User: The target is a DUF503 domain-containing protein from Bacillota.

Target sequence: MQIGVLEIRLHIPWAHSLKEKRMVVKSLLAKLRHVFNVSVAEVAEQDIHQLAVLGIACVTDSAVQADSILDHVLDFVDQNTEATVVGVQREIR

Starting nanobody, numbered sequentially along the chain: QLQLVESGGGLVQAGGSMRLSCAASRNDNILIMGWHRQAPGKQRELVAKILKPNTTYADSVKGRFTISRDNTKNTVYLQMNSLKVEDTAVYYCAAVEEGGREPYWGQGTQVTVSS

Predicted starting complex, target first:
């Protein structure tokens, strides 16, 4: 059993309140859940309105498949939000 | 630490072309490279980025600017054609490293487009 783990840090310069940030994050999480069979949530910086940290996890039977899923998730996030990717961490467990 | 050094900026006539370069001190683990710009009194904005194999452009530069990356030279380029006065700004190179929590930034290079 392989577990793919991805953390994506986003900068949202137009978010002027936690409410505006949460709308952006909620929309992106919904898109990710719609397209991918992954677990996804905001996992850090919940009280900072211009930063969002997304956590993504997948379960596969191969490290190659796990890496491929995480690559596609990162590409999707980068292409489907106006927020800027400012940090990426990943691991296969 | 990763260092980014921009070059190629300067003065150019509207309608002209210019190529910016950004040399990175190393190339391993760099996921995203790109260019941002900041005009006087405005916020810094994305111009172009590469997350291989994908490129992304701001709407205002699509069709005029081309980003490319030469891994053998640890360098990213921004080819700017059909320049407009509104393209006048300080242009910053940016890199996102895997495992990093913040982008690395260059010191910036001035691009001035005269009419």
């Amino acid at each position: 059993m392989q577990i793919g783990v991805l953390e994506i840090r986003l900068h949202i310069p137009w978010a002027h309140s936690l409410k505006e940030k949460r709308m952006v994050v909620k929309s992106l999480l919904a898109k990710l859940r719609h397209v991918f069979n992954v677990s996804v949530a905001e996992v850090a910086e919940q009280d900072i309105h211009q930063l969002a940290v997304l956590g993504i996890a997948c379960v596969t039977d191969s490290a190659v498949q796990a890496d491929s899923i995480l690559d596609h998730v990162l590409d999707f996030v980068d292409q489907n939000t106006e927020a800027t990717v400012v940090g990426v961490q990943r691991e296969i467990r | 630490q990763l260092q980014l050094v921009e070059s190629g900026g300067g003065l150019v006539q509207a309608g002209g072309s210019m190529r910016l370069s950004c040399a990175a001190s190393r190339n391993d683990n760099i996921l995203i490279m790109g260019w941002h710009r900041q005009a006087p009194g405005k916020q810094r904005e994305l111009v172009a980025k590469i997350l291989k194999p994908n490129t992304t452009y701001a709407d205002s530069v699509k069709g005029r600017f081309t980003i490319s990356r030469d891994n053998t030279k640890n360098t990213v380029y921004l080819q700017m054609n059909s320049l407009k006065v509104e393209d006048t700004a300080v242009y910053y190179c940016a890199a996102v490293e895997e495992g990093g929590r913040e982008p690395y930034w260059g010191q910036g290079t001035q691009v001035t487009v005269s009419s």

All structures and binding effects here are predictions from modelled interfaces, with nothing measured.

Binder Lys49, in CDR2, forms a salt bridge with Asp78 on a target helix. Is Lys49Asn predicted to make the binder less effective?

Expert: Yes, far less effective, so the starting design remains the reference, the best design so far. The variant has no reliable bound pose. Asparagine is shorter and neutral, so losing the charge pair is the likely cause.

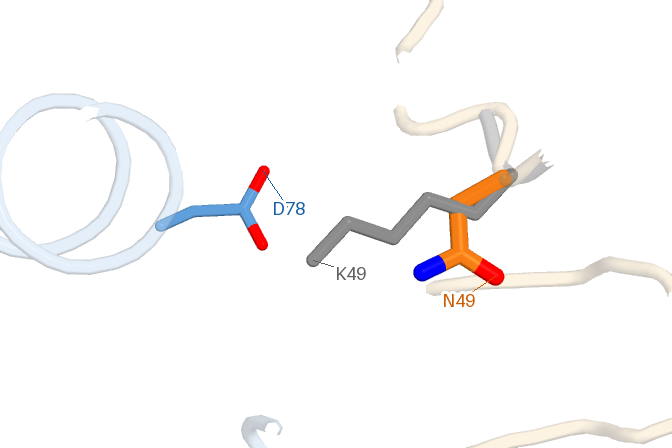
Lys49Asn laid onto the earlier design's pose near target Asp78, with the old side chain gray, the new one orange and target residues blue. Throughout, dashed lines are the polar contacts of just the one model drawn; the discussion ignores those that don't recur across predictions.

User: Binder Pro103, in CDR3, rests against Val86 on a target strand. Pro103Ser would impair recognition: true?

Expert: True, predicted recognition is impaired, and the binder's placement becomes uncertain. Small, polar serine probably covers the valine less well, and it lacks the ring that restrains the backbone.

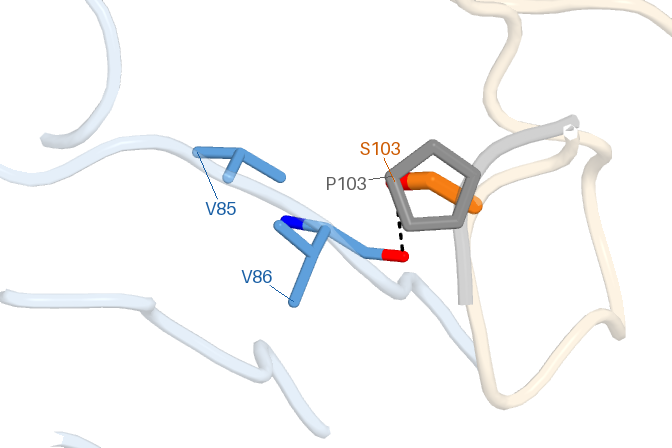
Pro103Ser beside target Val85 and Val86.

User: Binder Gly99, in CDR3, makes a backbone-to-backbone hydrogen bond with target Val88. Suppose I claim Gly99Lys binds better than the reference. Do you agree?

Expert: I disagree; it is predicted to bind far worse. No dependable complex emerges. The backbone pairing may need a conformation or a close approach that glycine allows by having no side chain.

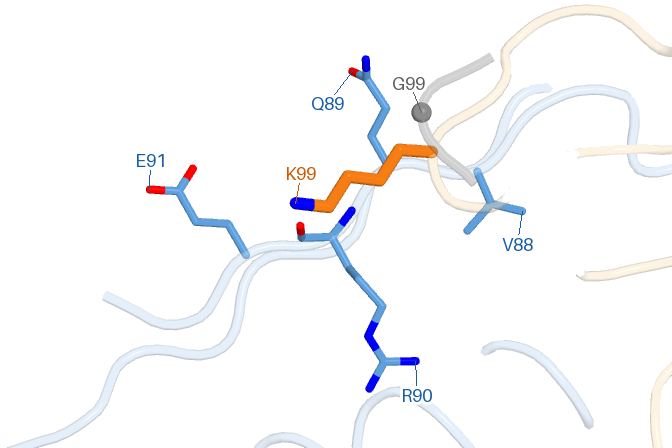
Gly99Lys overlaid on the earlier pose, with target Val88, Gln89, Arg90 and Glu91.

User: Binder Ile32, in CDR1, sits against target Val85. Does Ile32Asn retain less affinity than the reference?

Expert: Yes, far less by prediction, with no settled binding position. A polar amide is probably a poor replacement for isoleucine's hydrocarbon against this nonpolar strand residue.

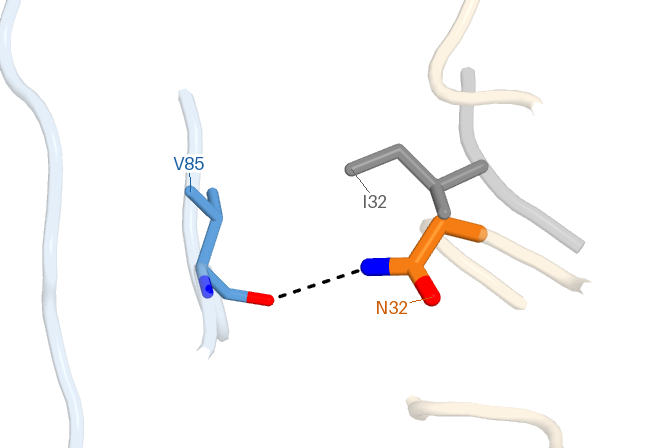
Ile32Asn next to target Val85.

User: Its CDR1 neighbour Leu31 contacts target Val88. Does Leu31Val favour or disfavour binding?

Expert: Neither, as modelled, so the reference stays. Valine still touches target Val88, and binder Glu98 gains a hydrogen bond to the backbone of target Arg90. A smaller aliphatic side chain seems sufficient here.

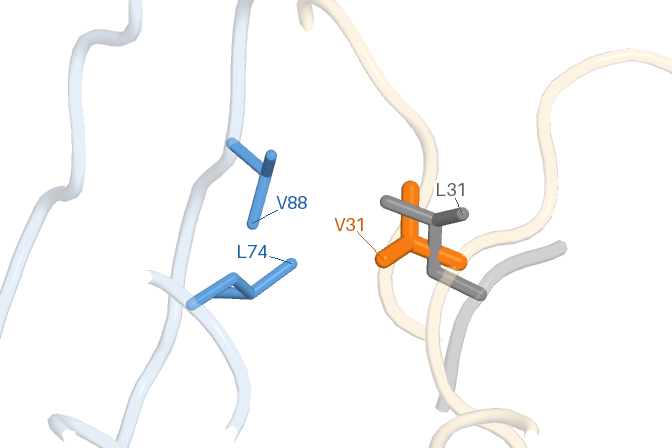
Leu31Val with target Leu74 and Val88.

User: Does Gly99Phe, at the glycine bonded to target Val88, reduce binding?

Expert: Yes, it sharply reduces predicted binding. The binder cannot be placed with confidence. Any packing the ring could offer is probably outweighed by disturbing the backbone pairing.

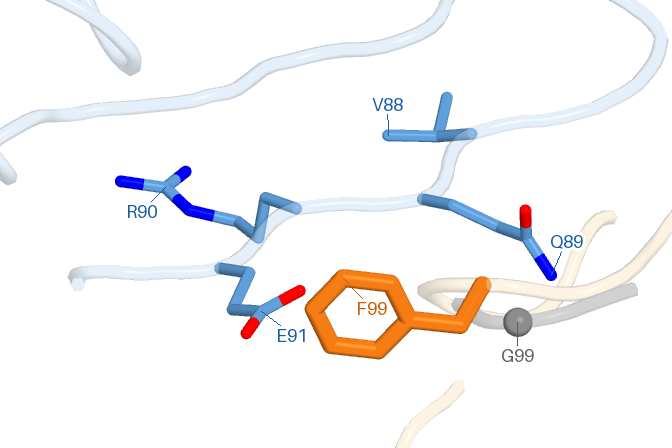
Gly99Phe superimposed on the earlier pose, near target Val88, Gln89, Arg90 and Glu91.

User: Binder Arg101, in CDR3, lies against target Arg9 and hydrogen-bonds to it through the backbone, which brings two positive charges close. Does Arg101Tyr make the binder less effective?

Expert: Yes, it is expected to be far less effective. Tyrosine removes the like-charge pairing, yet no trustworthy pose results, so the contacts leave this loss unexplained.

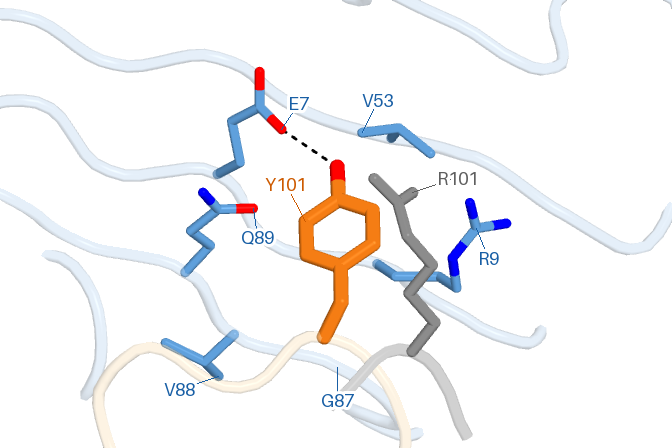
Arg101Tyr among target residues including Glu7, Arg9, Val53 and Gln89.

User: Binder Gly100, in CDR3, only grazes target Gly87 and Val88. Is it true that Gly100Arg would impair recognition?

Expert: Not true; predicted recognition improves greatly, and this variant becomes the reference. Arg100 makes a backbone-to-backbone hydrogen bond with target Val88, and binder Arg101 gains a hydrogen bond to target Gln89. Since Arg100 bonds through its main chain, the benefit may come from a loop that lies better along the target strand.

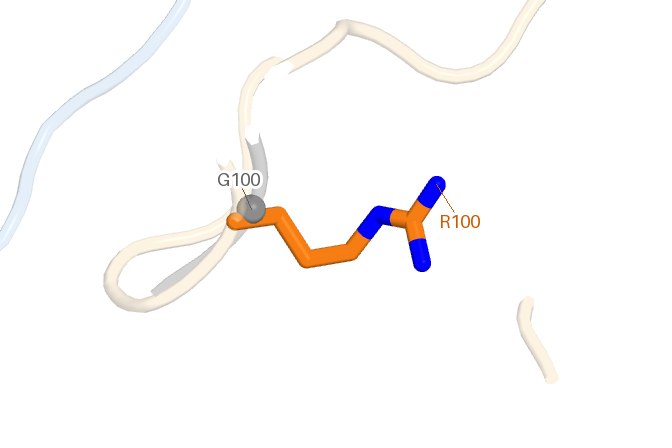
Gly100Arg, with no target residue close enough to be drawn.

User: In this reference, binder Glu98 in CDR3 touches target Val88 and Arg90, forming a salt bridge with the latter. Glu98Leu makes a better binder: agree or disagree?

Expert: Disagree; computed binding is worse. Leucine contacts target Val88, Gln89 and Arg90 but cannot pair with a charge. Binder Arg101 also loses a salt bridge with target Glu7 and its hydrogen bond to Gln89. Nonpolar contact apparently fails to repay these polar losses.

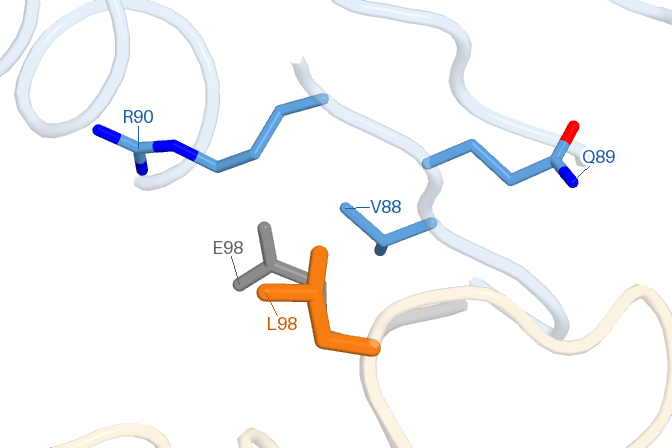
Glu98Leu alongside target Val88, Gln89 and Arg90.

User: Leu31Tyr replaces the binder leucine that meets target Val88. Does this variant retain less affinity?

Expert: Yes, its predicted affinity is far lower, and its binding position is unresolved. The longer, rigid ring and its hydroxyl may not fit where leucine and valine do.

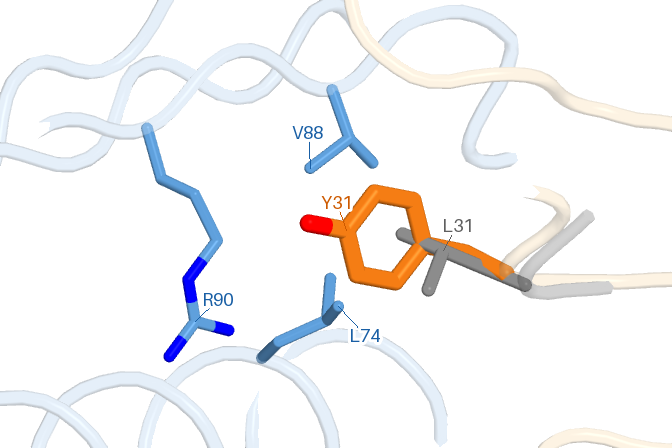
Leu31Tyr near target Leu74, Val88 and Arg90.

User: Comment on whether Gly99Val, at the binder's backbone link to target Val88, favours or disfavours binding.

Expert: It strongly disfavours predicted binding, leaving no convincing pose. Valine is fairly compact, but its branching restricts the backbone, which suggests that glycine's conformational freedom matters.

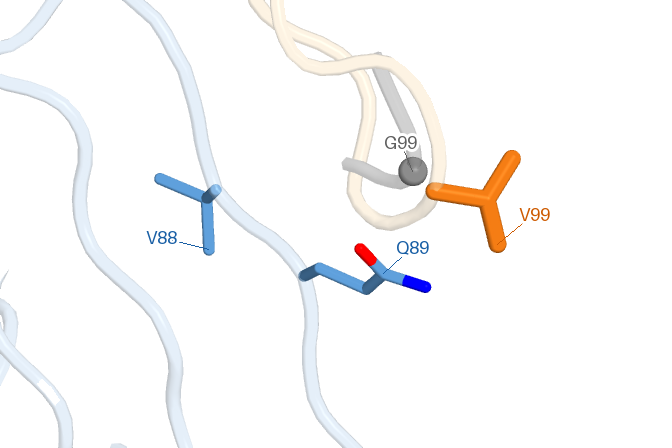
Gly99Val beside target Val88 and Gln89.

User: Does Gly99Tyr, at that same link to target Val88, reduce binding?

Expert: Yes, modelled binding falls steeply, again without a well-defined complex. Charged, branched and aromatic replacements all fare badly, consistent with a need for glycine itself.

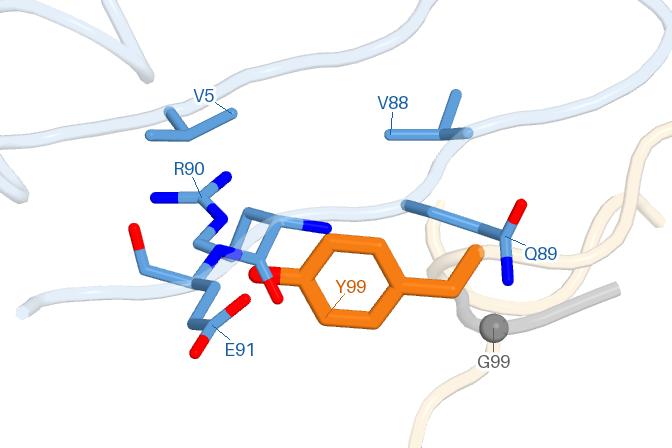
Gly99Tyr laid onto the earlier pose, with target Val5 and Val88 through Glu91.

User: Binder Pro53, in CDR2, has no consistent contact with the target. Does Pro53Glu render the binder less effective?

Expert: No, it is predicted to be more effective, and Pro53Glu joins Gly100Arg in the reference. Glutamate makes no lasting target contact either, so contacts do not explain the gain. Removing proline might let the loop settle differently.

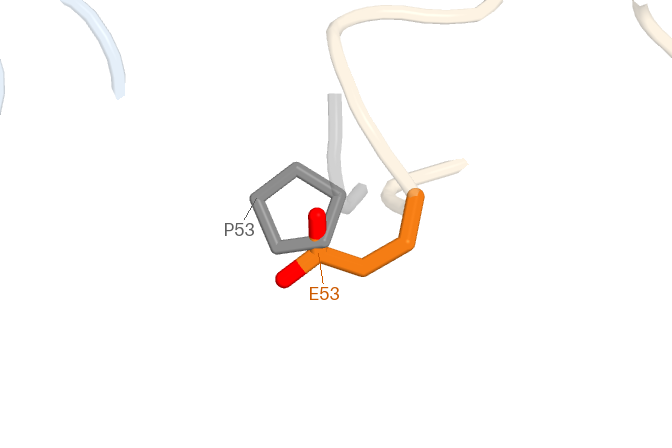
Pro53Glu, with no target residue near enough to show.

User: Leu31Trp changes the binder side chain resting on target Val88. It would impair recognition: true?

Expert: True, predicted recognition is severely impaired, and no reliable arrangement appears. Together with tyrosine, tryptophan suggests that this site has too little room for large aromatics.

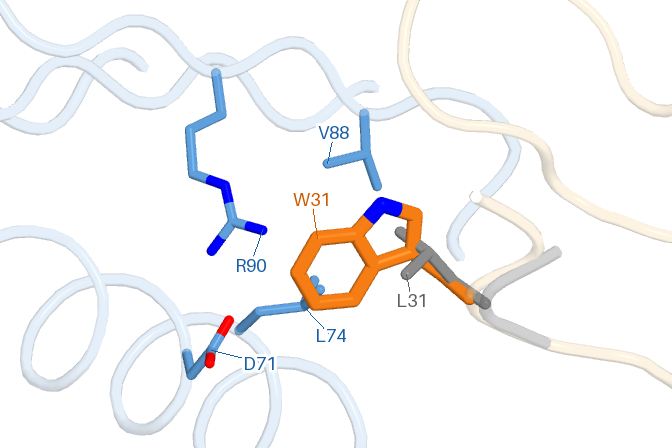
Leu31Trp with target Asp71, Leu74, Val88 and Arg90.

User: Binder Arg101 still lies against target Arg9, with its backbone hydrogen bond. Would you agree that Arg101Trp binds better than the reference?

Expert: I disagree; predicted binding is about equal, so arginine stays. Tryptophan keeps the backbone bond, removes the charge repulsion and spreads across target Glu7, Arg9, Val53, Gly87 and Gln89. That packing may offset the loss of arginine's polar interactions, though it leaves open why tyrosine does so poorly in the starting design.

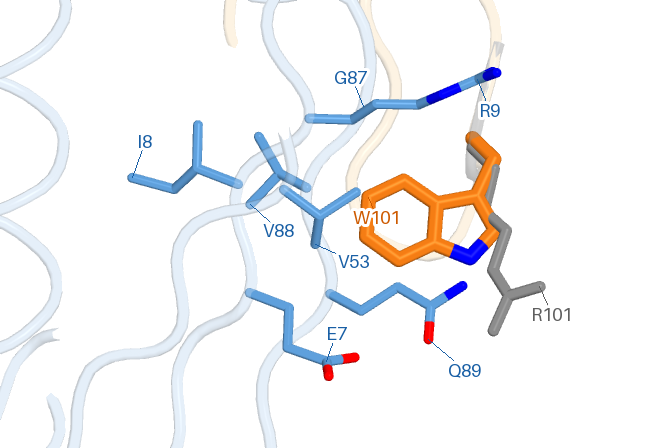
Arg101Trp among target residues including Glu7, Arg9, Val53, Gly87 and Gln89.

User: Binder Val96, in CDR3, presses against target Val86. Does Val96Asn retain less affinity than the reference?

Expert: Yes, far less is expected, and the bound pose is uncertain. Asparagine is similar in size to valine, so putting a polar group into a hydrophobic contact is the likelier problem.

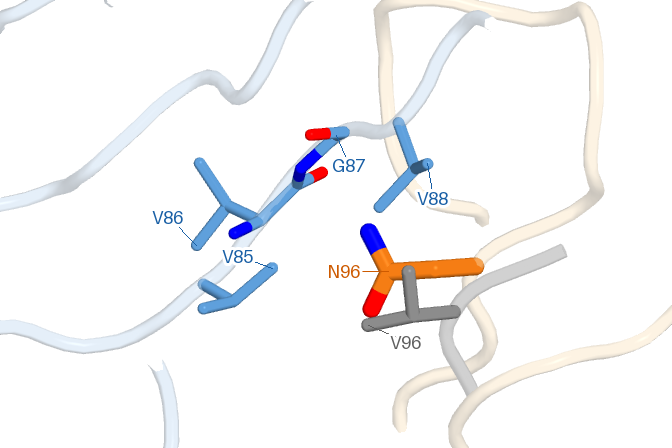
Val96Asn by target Val85, Val86, Gly87 and Val88.

User: Binder Thr56, in CDR2, hydrogen-bonds to Gln79 on the target helix. Does Thr56Gly favour or disfavour binding?

Expert: It favours predicted binding and is carried into the reference. Glycine has no persistent target contact, so the gain comes despite a lost hydrogen bond, and the contacts here do not account for it. Added flexibility might help neighbouring residues meet the helix.

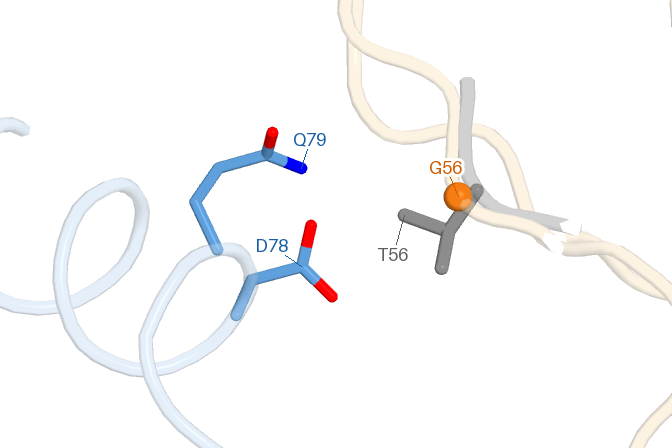
Thr56Gly near target Asp78 and Gln79.

User: Binder Thr55, also in CDR2, just brushes target Gln79. Does Thr55Lys reduce binding?

Expert: No, computed binding holds, and the reference is unchanged. Lysine finds no regular partner on the target, probably because it lies toward solvent at the rim of the interface.

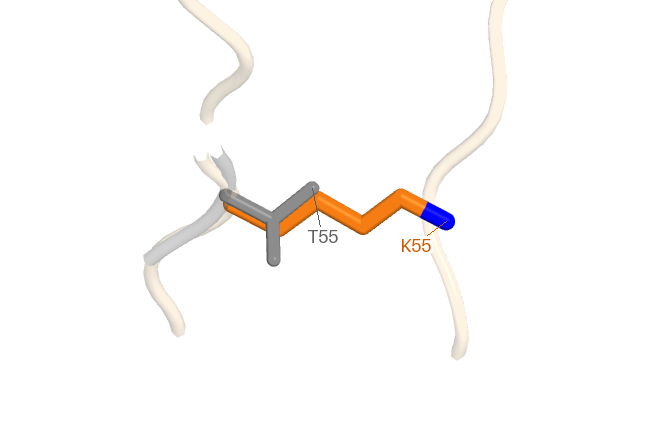
Thr55Lys, with no target residue within drawing range.

User: Pro103Glu replaces the binder proline lying on target Val86. It makes a better binder: agree or disagree?

Expert: Disagree; it is predicted to bind worse. Glutamate still reaches target Val86, but like serine it puts a polar, more flexible residue where a nonpolar ring seems to suit.

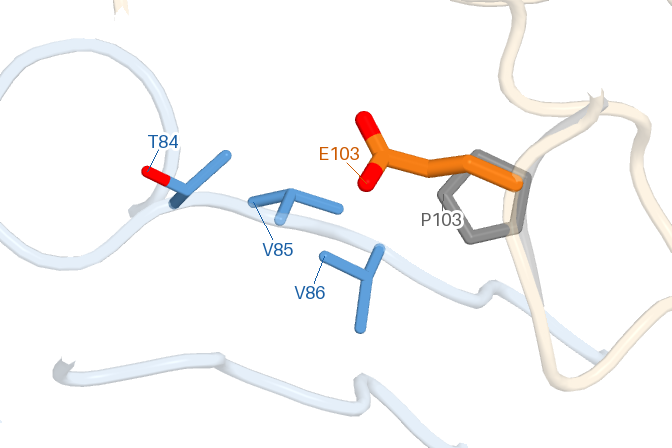
Pro103Glu beside target Thr84, Val85 and Val86.

User: Which design is best overall?

Expert: The one carrying Pro53Glu, Thr56Gly and Gly100Arg. It is predicted to bind far better than the starting design, and its interface is modelled with confidence.

Its sequence: QLQLVESGGGLVQAGGSMRLSCAASRNDNILIMGWHRQAPGKQRELVAKILKENTGYADSVKGRFTISRDNTKNTVYLQMNSLKVEDTAVYYCAAVEEGRREPYWGQGTQVTVSS

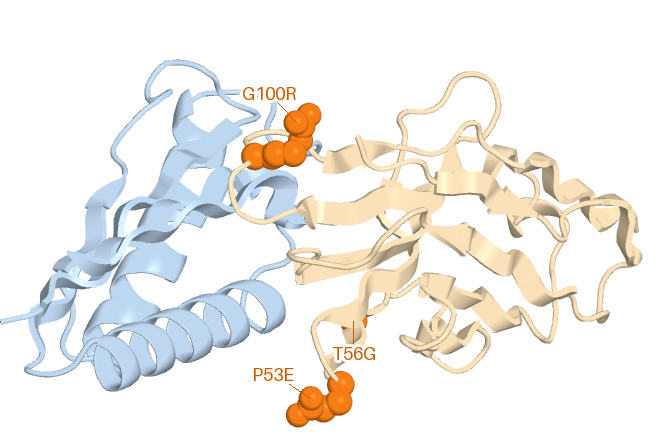
The whole final complex, with the target pale blue, the binder pale orange and the side chains that differ from the start as orange spheres.

User: What does this target want from a binder?

Expert: The predictions favour a CDR3 that pairs its backbone with target Val88, using glycine at binder position 99 and arginine at 100. Around that pairing, they favour nonpolar side chains on the target strand: binder Leu31 on Val88, Ile32 on Val85, and Val96 and Pro103 on Val86. Valine also serves at 31, and tryptophan matches arginine at 101, against target Arg9.

They also favour complementary charges, with binder Lys49 on target Asp78 and binder Glu98 on target Arg90. In the best design, the target helix is further held by binder Leu51 against Leu74 and Asp78, binder Lys52 in a salt bridge with Asp75, and binder Asn54 against Gln79, although no variant tests these three. Glutamate at binder position 53 and glycine at 56 are preferred without lasting contacts of their own.

The binder edits to avoid, on these predictions, are replacing Gly99, putting large aromatics at 31 or tyrosine at 101, placing polar residues at 32, 96 or 103, and removing the charges at 49 or 98.